# Reading a minibinder interface on a bacterial N-acetyltransferase domain

A tyrosine beside a proline, on a loop that also carried a tryptophan, was the landmark of this site. It belonged to our target, a bacterial N-acetyltransferase domain-containing protein.

Here is the target: MIEFRDARRADIDAMVDVQNAIHRAGLRSSQSDAAFVEERYFDPEHSIACTVADRDGVVVGFQSLKRAWPGNPYGVDEGWGIIGTHIDPEVGRSGIGRSLFARTLAAAEAAGLRHIDATIGADNAPALAYYAAMGFAPYRDGVEAIPHRLDL

And here is the starting minibinder, 85 residues long: QSYDLRKADLNVNVPMTPEQRRVFDRFKAVVEQAIKEGKDLGDVIQQFTLKEYEALMAVLKEMGKKSEQSKELFRYAQSEFAKNN

Co-folded model of the target and the binder:
Amino acid sequence: MIEFRDARRADIDAMVDVQNAIHRAGLRSSQSDAAFVEERYFDPEHSIACTVADRDGVVVGFQSLKRAWPGNPYGVDEGWGIIGTHIDPEVGRSGIGRSLFARTLAAAEAAGLRHIDATIGADNAPALAYYAAMGFAPYRDGVEAIPHRLDL
Amino acid sequence: QSYDLRKADLNVNVPMTPEQRRVFDRFKAVVEQAIKEGKDLGDVIQQFTLKEYEALMAVLKEMGKKSEQSKELFRYAQSEFAKNN
């Protein structure tokens, strides 16, 4: 049984574990910790939504959405959405990513977003395939990561 | 594709707030240490909070207006930060 719900601060350690599982699989360039997760995904000034996939009390994935602000370090135009997706690679292909996105897309529409940026590592084949399946397409050049967007 | 930290031009004079200068000075030290340890830009970036990185990127952007090496650093730093979101 997988429940899709809002992330809570009590989920921080589990979210760290998901990101570090992705790192161990070679699909994330850096390790994570509680301070990183708190700062990036529990930012009340910019966060629109953060959904976790809770499988029998264990968080196995999450997806964040925030609103881009002037001077943001992502290089995303002000007012666009910025999305990030993190799914434990050992969970496999199970439809979790689509279910996470259904909630994120609803939140994006409710917030009046016109565009969502997903900046994807050029060597991250699973993420490239996932975002393409969700309708994202490349929209500008990158160096080691390629910005993609979804128009709403 | 990997950014070579040894090519970074960190000696470009640009205006900075006190917070930007503090973060930039720490960035220079972290880059120097990363070069000695054989670590990469990703390892450097993860040592900064979001607020610190925002201040840093503002400095690197201004430096990139004056130096192609600094512009390259800015592009790779932004890319590395964004892909780890």

All structures were modelled, and effects on binding were computed from those models rather than measured.

That tyrosine was the target's Y74. The binder's third and fourth helices lay against its loop, and the fourth also reached a second target loop at V143 and E144. Let us compare each variant with the baseline, the best design up to that point.

## E54→T

Binder E54, in helix 3, rested against the target's W69 and hydrogen-bonded to it. With threonine, the design was predicted to bind far more weakly. T54 only grazed target G71 and P73, and binder S2 lost its backbone hydrogen bond to target E144. These losses may have mattered together in this pose, without making glutamate itself essential.

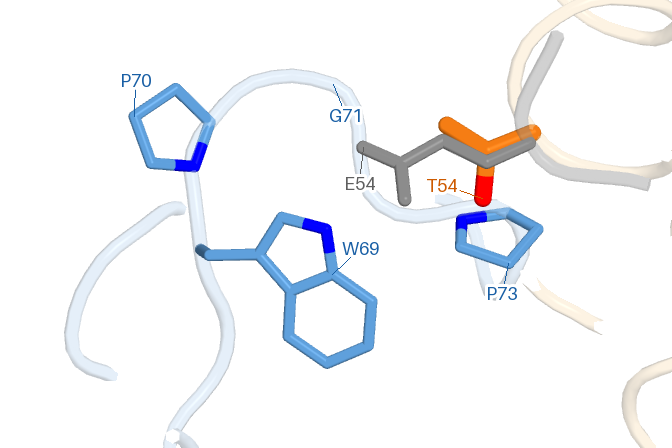
E54→T, with the old side chain gray, the new one orange, and target W69, P70, G71 and P73 blue. These views use one predicted model apiece and draw its polar contacts as dashes; only those that persist from model to model count as bonds in the text.

## N85→L

The binder's last residue, N85, hydrogen-bonded to target K66 and Y74 and, through its backbone, to H86. The leucine variant was predicted to bind far more weakly. L85 lay against target Y74 and I82 but made none of those bonds, so this spot probably suited a polar amide better.

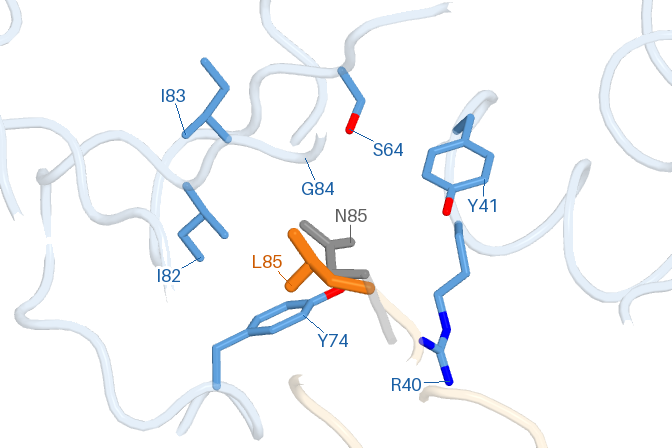
N85→L among target R40, Y41, S64, Y74, I82, I83 and G84.

## Q78→I + F81→Y

In binder helix 4, Q78 touched target Y74, while F81 sat against target R40, P73 and Y74. Predicted binding was weaker with the pair. I78 met target G75 instead, and Y81 added hydrogen bonds to R40, while binder Q46 left target S30. The new bonds apparently did not cover the cost, though neither edit could be blamed alone.

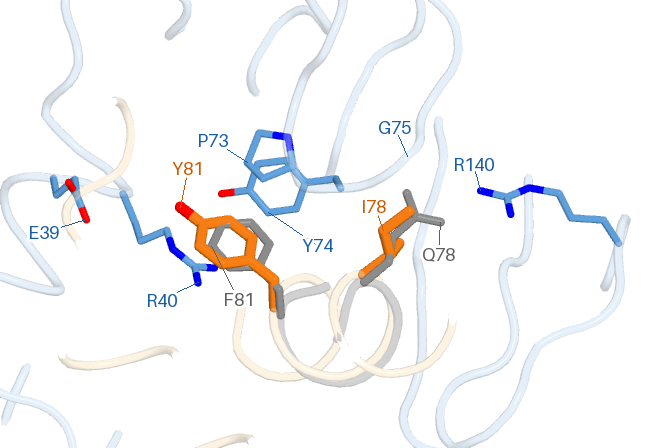
Q78→I + F81→Y with target E39, R40, P73, Y74, G75 and R140.

## Q1→K + Q46→T

Binder Q1 brushed target V143 and E144, and Q46, in helix 2, leaned on target S30. This variant was predicted to bind about as tightly as the baseline and was not kept. K1 only skimmed E144, as T46 did S30, which suggested that little depended on that S30 contact.

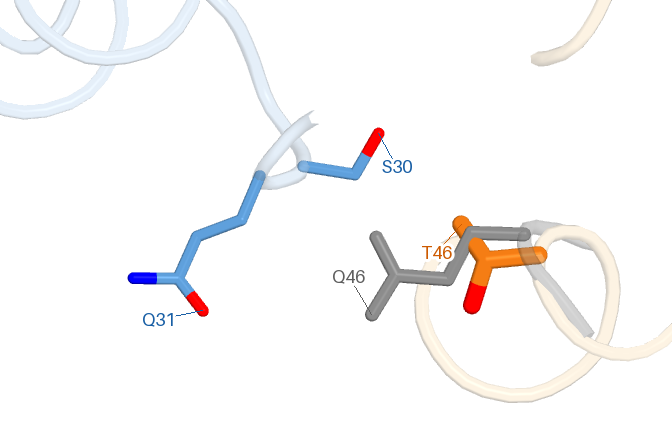
Q46→T beside target S30 and Q31.

## A82→V

The small A82 of binder helix 4 nestled against target Y74 and T119. With valine there, the design was expected to bind more weakly. Both contacts survived, but the bond from binder S2 to target E144 went. Perhaps a branched side chain was too bulky here, or suited the helix less well.

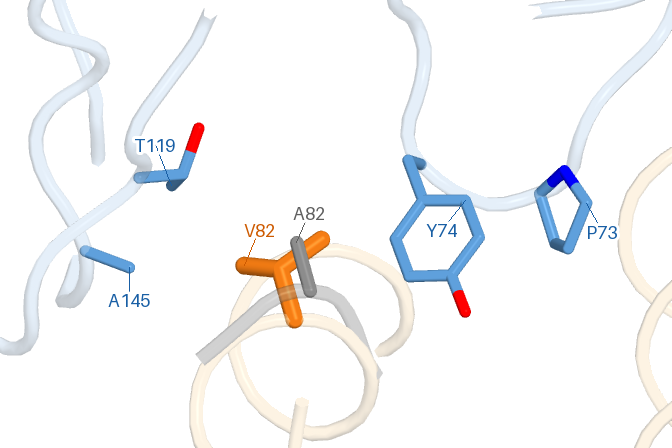
A82→V with target P73, Y74, T119 and A145.

## Y76→L

Binder Y76, also in helix 4, lay across target V143 and E144. Leucine weakened the predicted binding. L76 reached only E144, which lost its hydrogen bond from binder S2 and its salt bridge with binder K83. The broad ring had probably covered this loop in a way leucine could not.

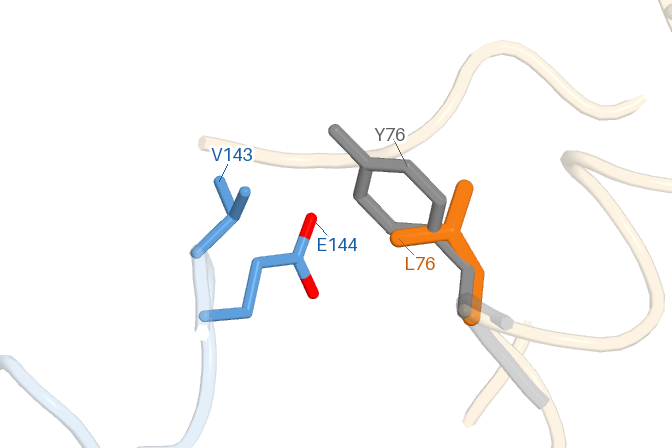
Y76→L against target V143 and E144.

## Y76→K

Next, lysine replaced the same binder tyrosine over target V143 and E144. The result was predicted to bind far more weakly. K76 formed a salt bridge with E144 but missed V143, and binder S2 and S79 lost hydrogen bonds to target E144 and A145, respectively. A matching charge seemed a poor substitute for the ring's coverage.

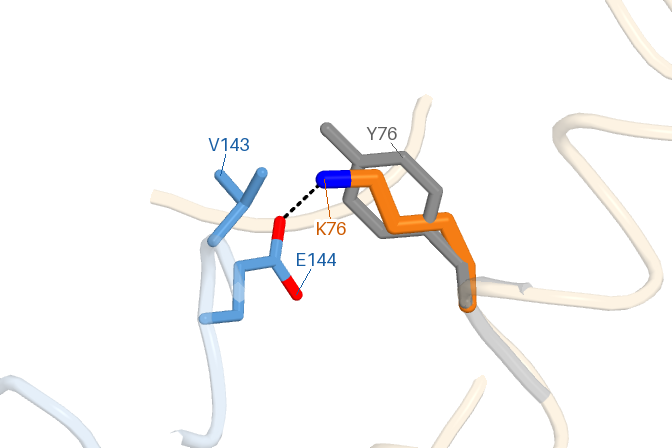
Y76→K against target V143 and E144.

## K83→L

Near the end of helix 4, binder K83 made a salt bridge with target E144 and touched A145. Leucine gave a design computed to bind more weakly. It still touched A145, but E144 lost both the bridge and its bond from binder S2. Removing these polar partners without replacement was the likely cost.

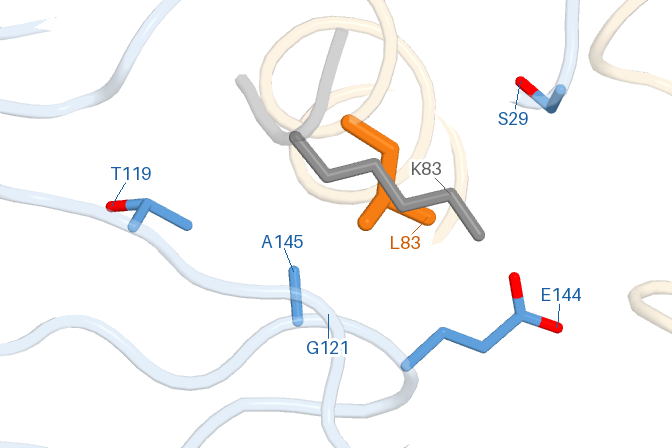
K83→L with target S29, T119, G121, E144 and A145.

## Q1→S

Back at the binder's N-terminus, Q1 made only glancing contact with target V143 and E144. The serine variant was predicted to bind more tightly and became the baseline. Binder S1 and S2 each gained a hydrogen bond to E144, although K83 gave up its salt bridge. Short hydroxyl side chains plausibly let the terminus settle around the carboxylate.

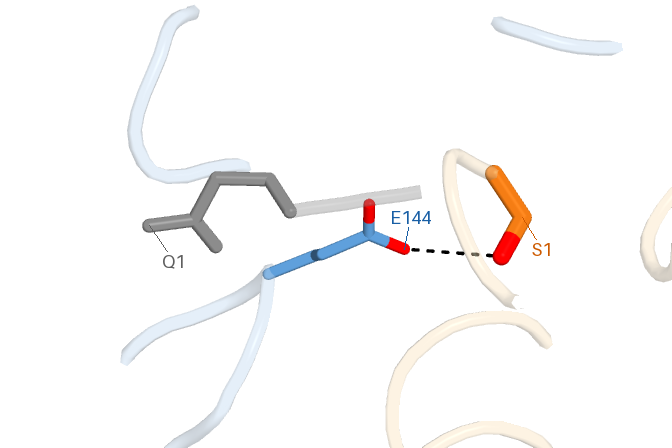
Q1→S near target E144, with the old binder laid onto the new pose.

## Y53→L

In helix 3, binder Y53 rested on target P73. Predicted binding tightened with leucine, and the edit was carried forward. L53 kept the proline contact, while binder D43, Q46 and F48 found new contacts with target S30, F36 and R40, respectively. Some others lapsed, including binder F81 against target R40. The smaller side chain may have let helix 2 and the following loop seat better.

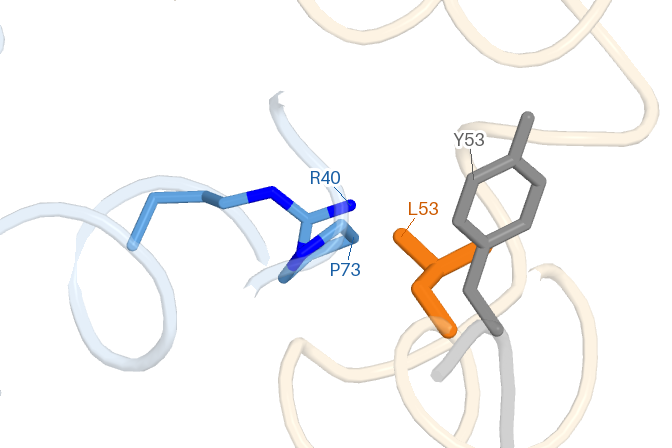
Y53→L with target R40 and P73.

## E54→G

On this baseline, binder E54 still touched and hydrogen-bonded to target W69. Glycine left predicted binding essentially unchanged and was not adopted. G54 lost W69 and scarcely reached target G71 and P73, while binder L50 picked up target Y74. The glutamate thus appeared dispensable in this setting, possibly because L50 compensated.

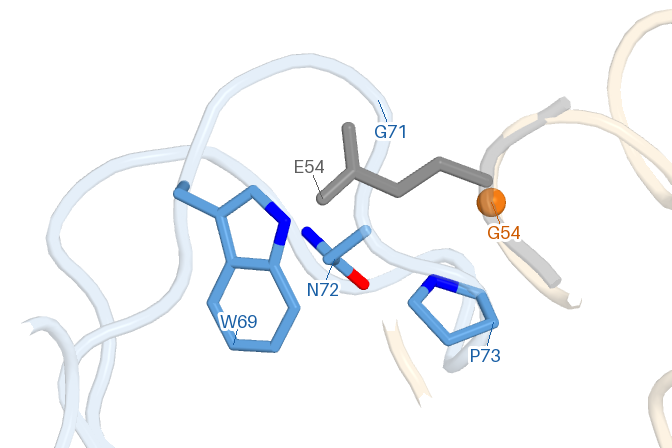
E54→G with target W69, G71, N72 and P73.

## R75→H

Binder R75, in helix 4, leaned against target V143. The histidine variant was expected to bind about as tightly, so the baseline stood. H75 made the same contact, suggesting that packing mattered more here than a full positive charge.

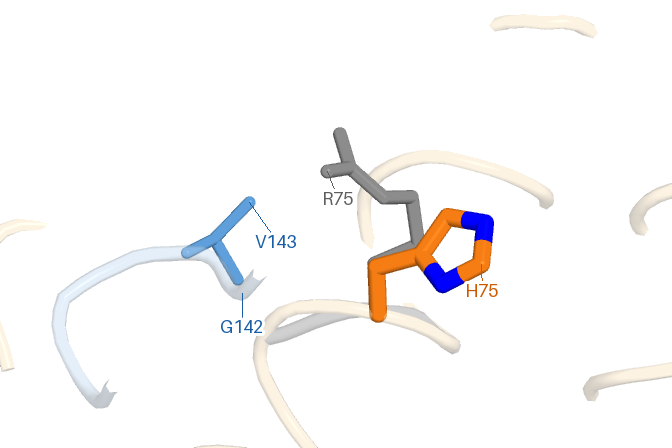
R75→H beside target G142 and V143.

## E54→T + F81→I

These edits faced one target loop, with binder E54 on its W69 and binder F81 on its P73 and Y74. The combination was predicted to bind more tightly, and both edits joined the baseline. T54 hydrogen-bonded to W69, and I81 kept both of the ring's partners. Binder L50 gained target W69 and Y74, and binder Q78 gained target G75.

Recall that E54→T alone had greatly weakened the starting design's predicted binding. Its effect probably depended on its neighbours, but no variant separated the contributions of this pair.

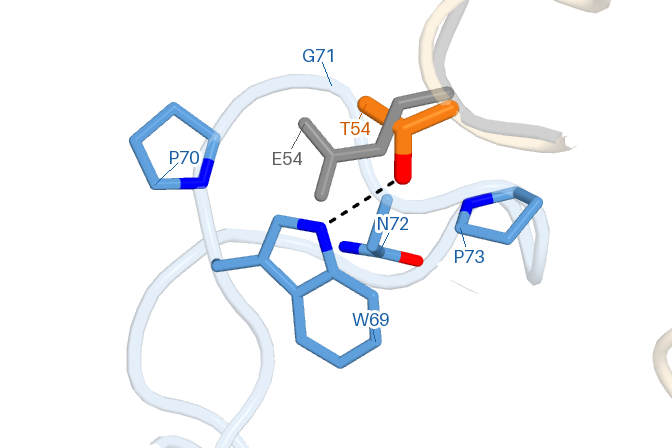
E54→T with target W69, P70, G71, N72 and P73.

## M57→R

Binder M57, in helix 3, also lay on target P73. With arginine, the design was predicted to bind more weakly. R57 still touched the proline, but binder Q78 left target G75, and binder N84 lost its backbone bond to target R28. A charged group likely suited this nonpolar patch less well than methionine.

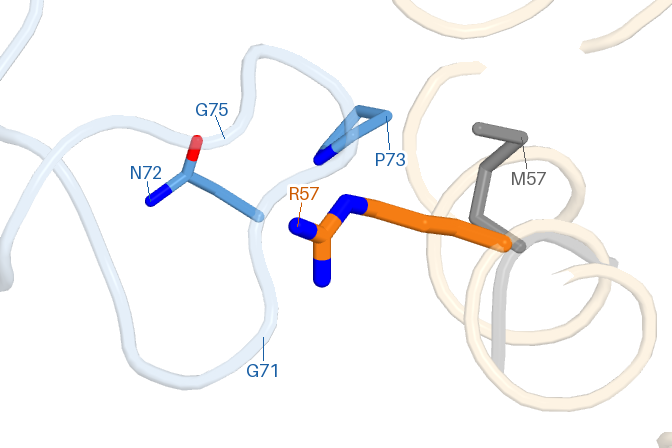
M57→R with target G71, N72, P73 and G75.

## I81→Y

The binder's I81 sat against target P73 and Y74. Tyrosine made the predicted binding far weaker. Y81 kept those contacts and again hydrogen-bonded to target R40, but binder D43, Q46 and F48 lost their holds on target S30, F36 and R40, respectively. By reaching for R40, the larger side chain may have unseated a neighbouring stretch of the binder.

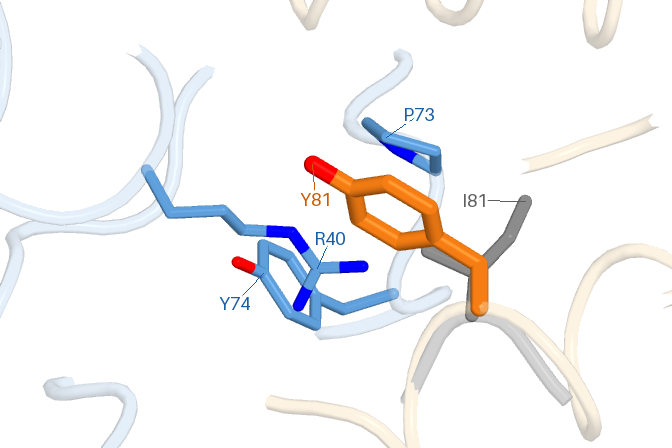
I81→Y with target R40, P73 and Y74.

## Q46→I

In helix 2, binder Q46 now touched target F36 and hydrogen-bonded to the backbone of target Q31. Isoleucine made no appreciable difference to predicted binding, and glutamine stayed. I46 lost the bond but lay against target S30 and F36, perhaps an even trade.

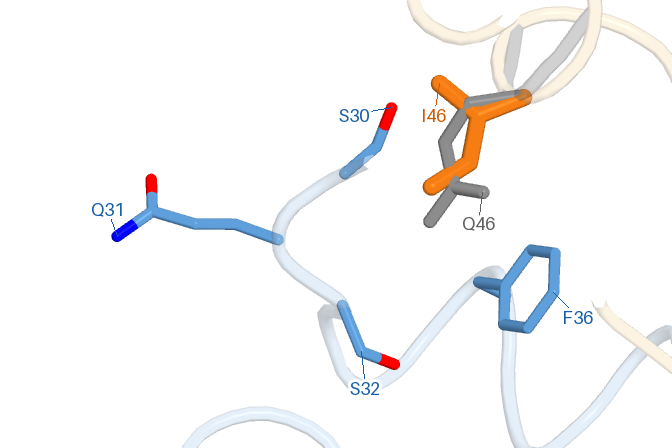
Q46→I with target S30, Q31, S32 and F36.

## What this target wants from a binder

The best design overall carried Q1→S + Y53→L + E54→T + F81→I and was predicted to bind far more tightly than the start.

Its sequence was: SSYDLRKADLNVNVPMTPEQRRVFDRFKAVVEQAIKEGKDLGDVIQQFTLKELTALMAVLKEMGKKSEQSKELFRYAQSEIAKNN

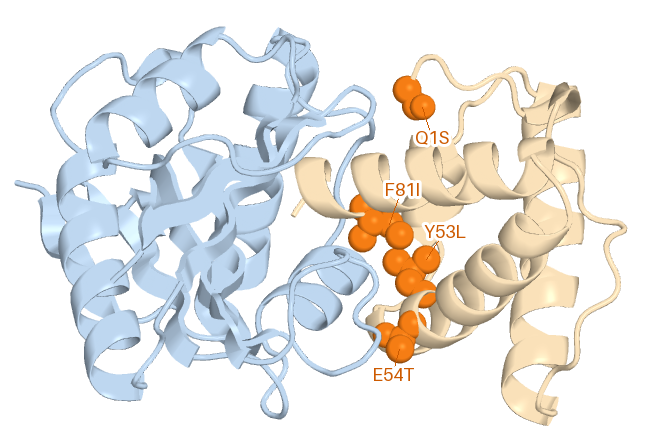
The final complex, with the target pale blue, the binder pale orange and the side chains that differ from the start as orange spheres.

Around the target's W69, P73 and Y74, the predictions favored moderately sized nonpolar side chains on the binder: leucine at 53, methionine at 57 and isoleucine at 81, the last together with threonine at 54. They preferred a small alanine at 82 and a hydrogen-bonding asparagine at 85.

At the target's V143 and E144, they favored an aromatic ring at binder position 76, serine at 1 and lysine over leucine at 83. Binder positions 46 and 75 tolerated what was tried, while 54 depended on context.

The predictions argued against tyrosine at 81, arginine at 57, valine at 82, leucine at 85, and leucine or lysine at 76. They also favored judging the interface as a whole, since a new hydrogen bond or salt bridge could come with lost contacts elsewhere and weaker predicted binding.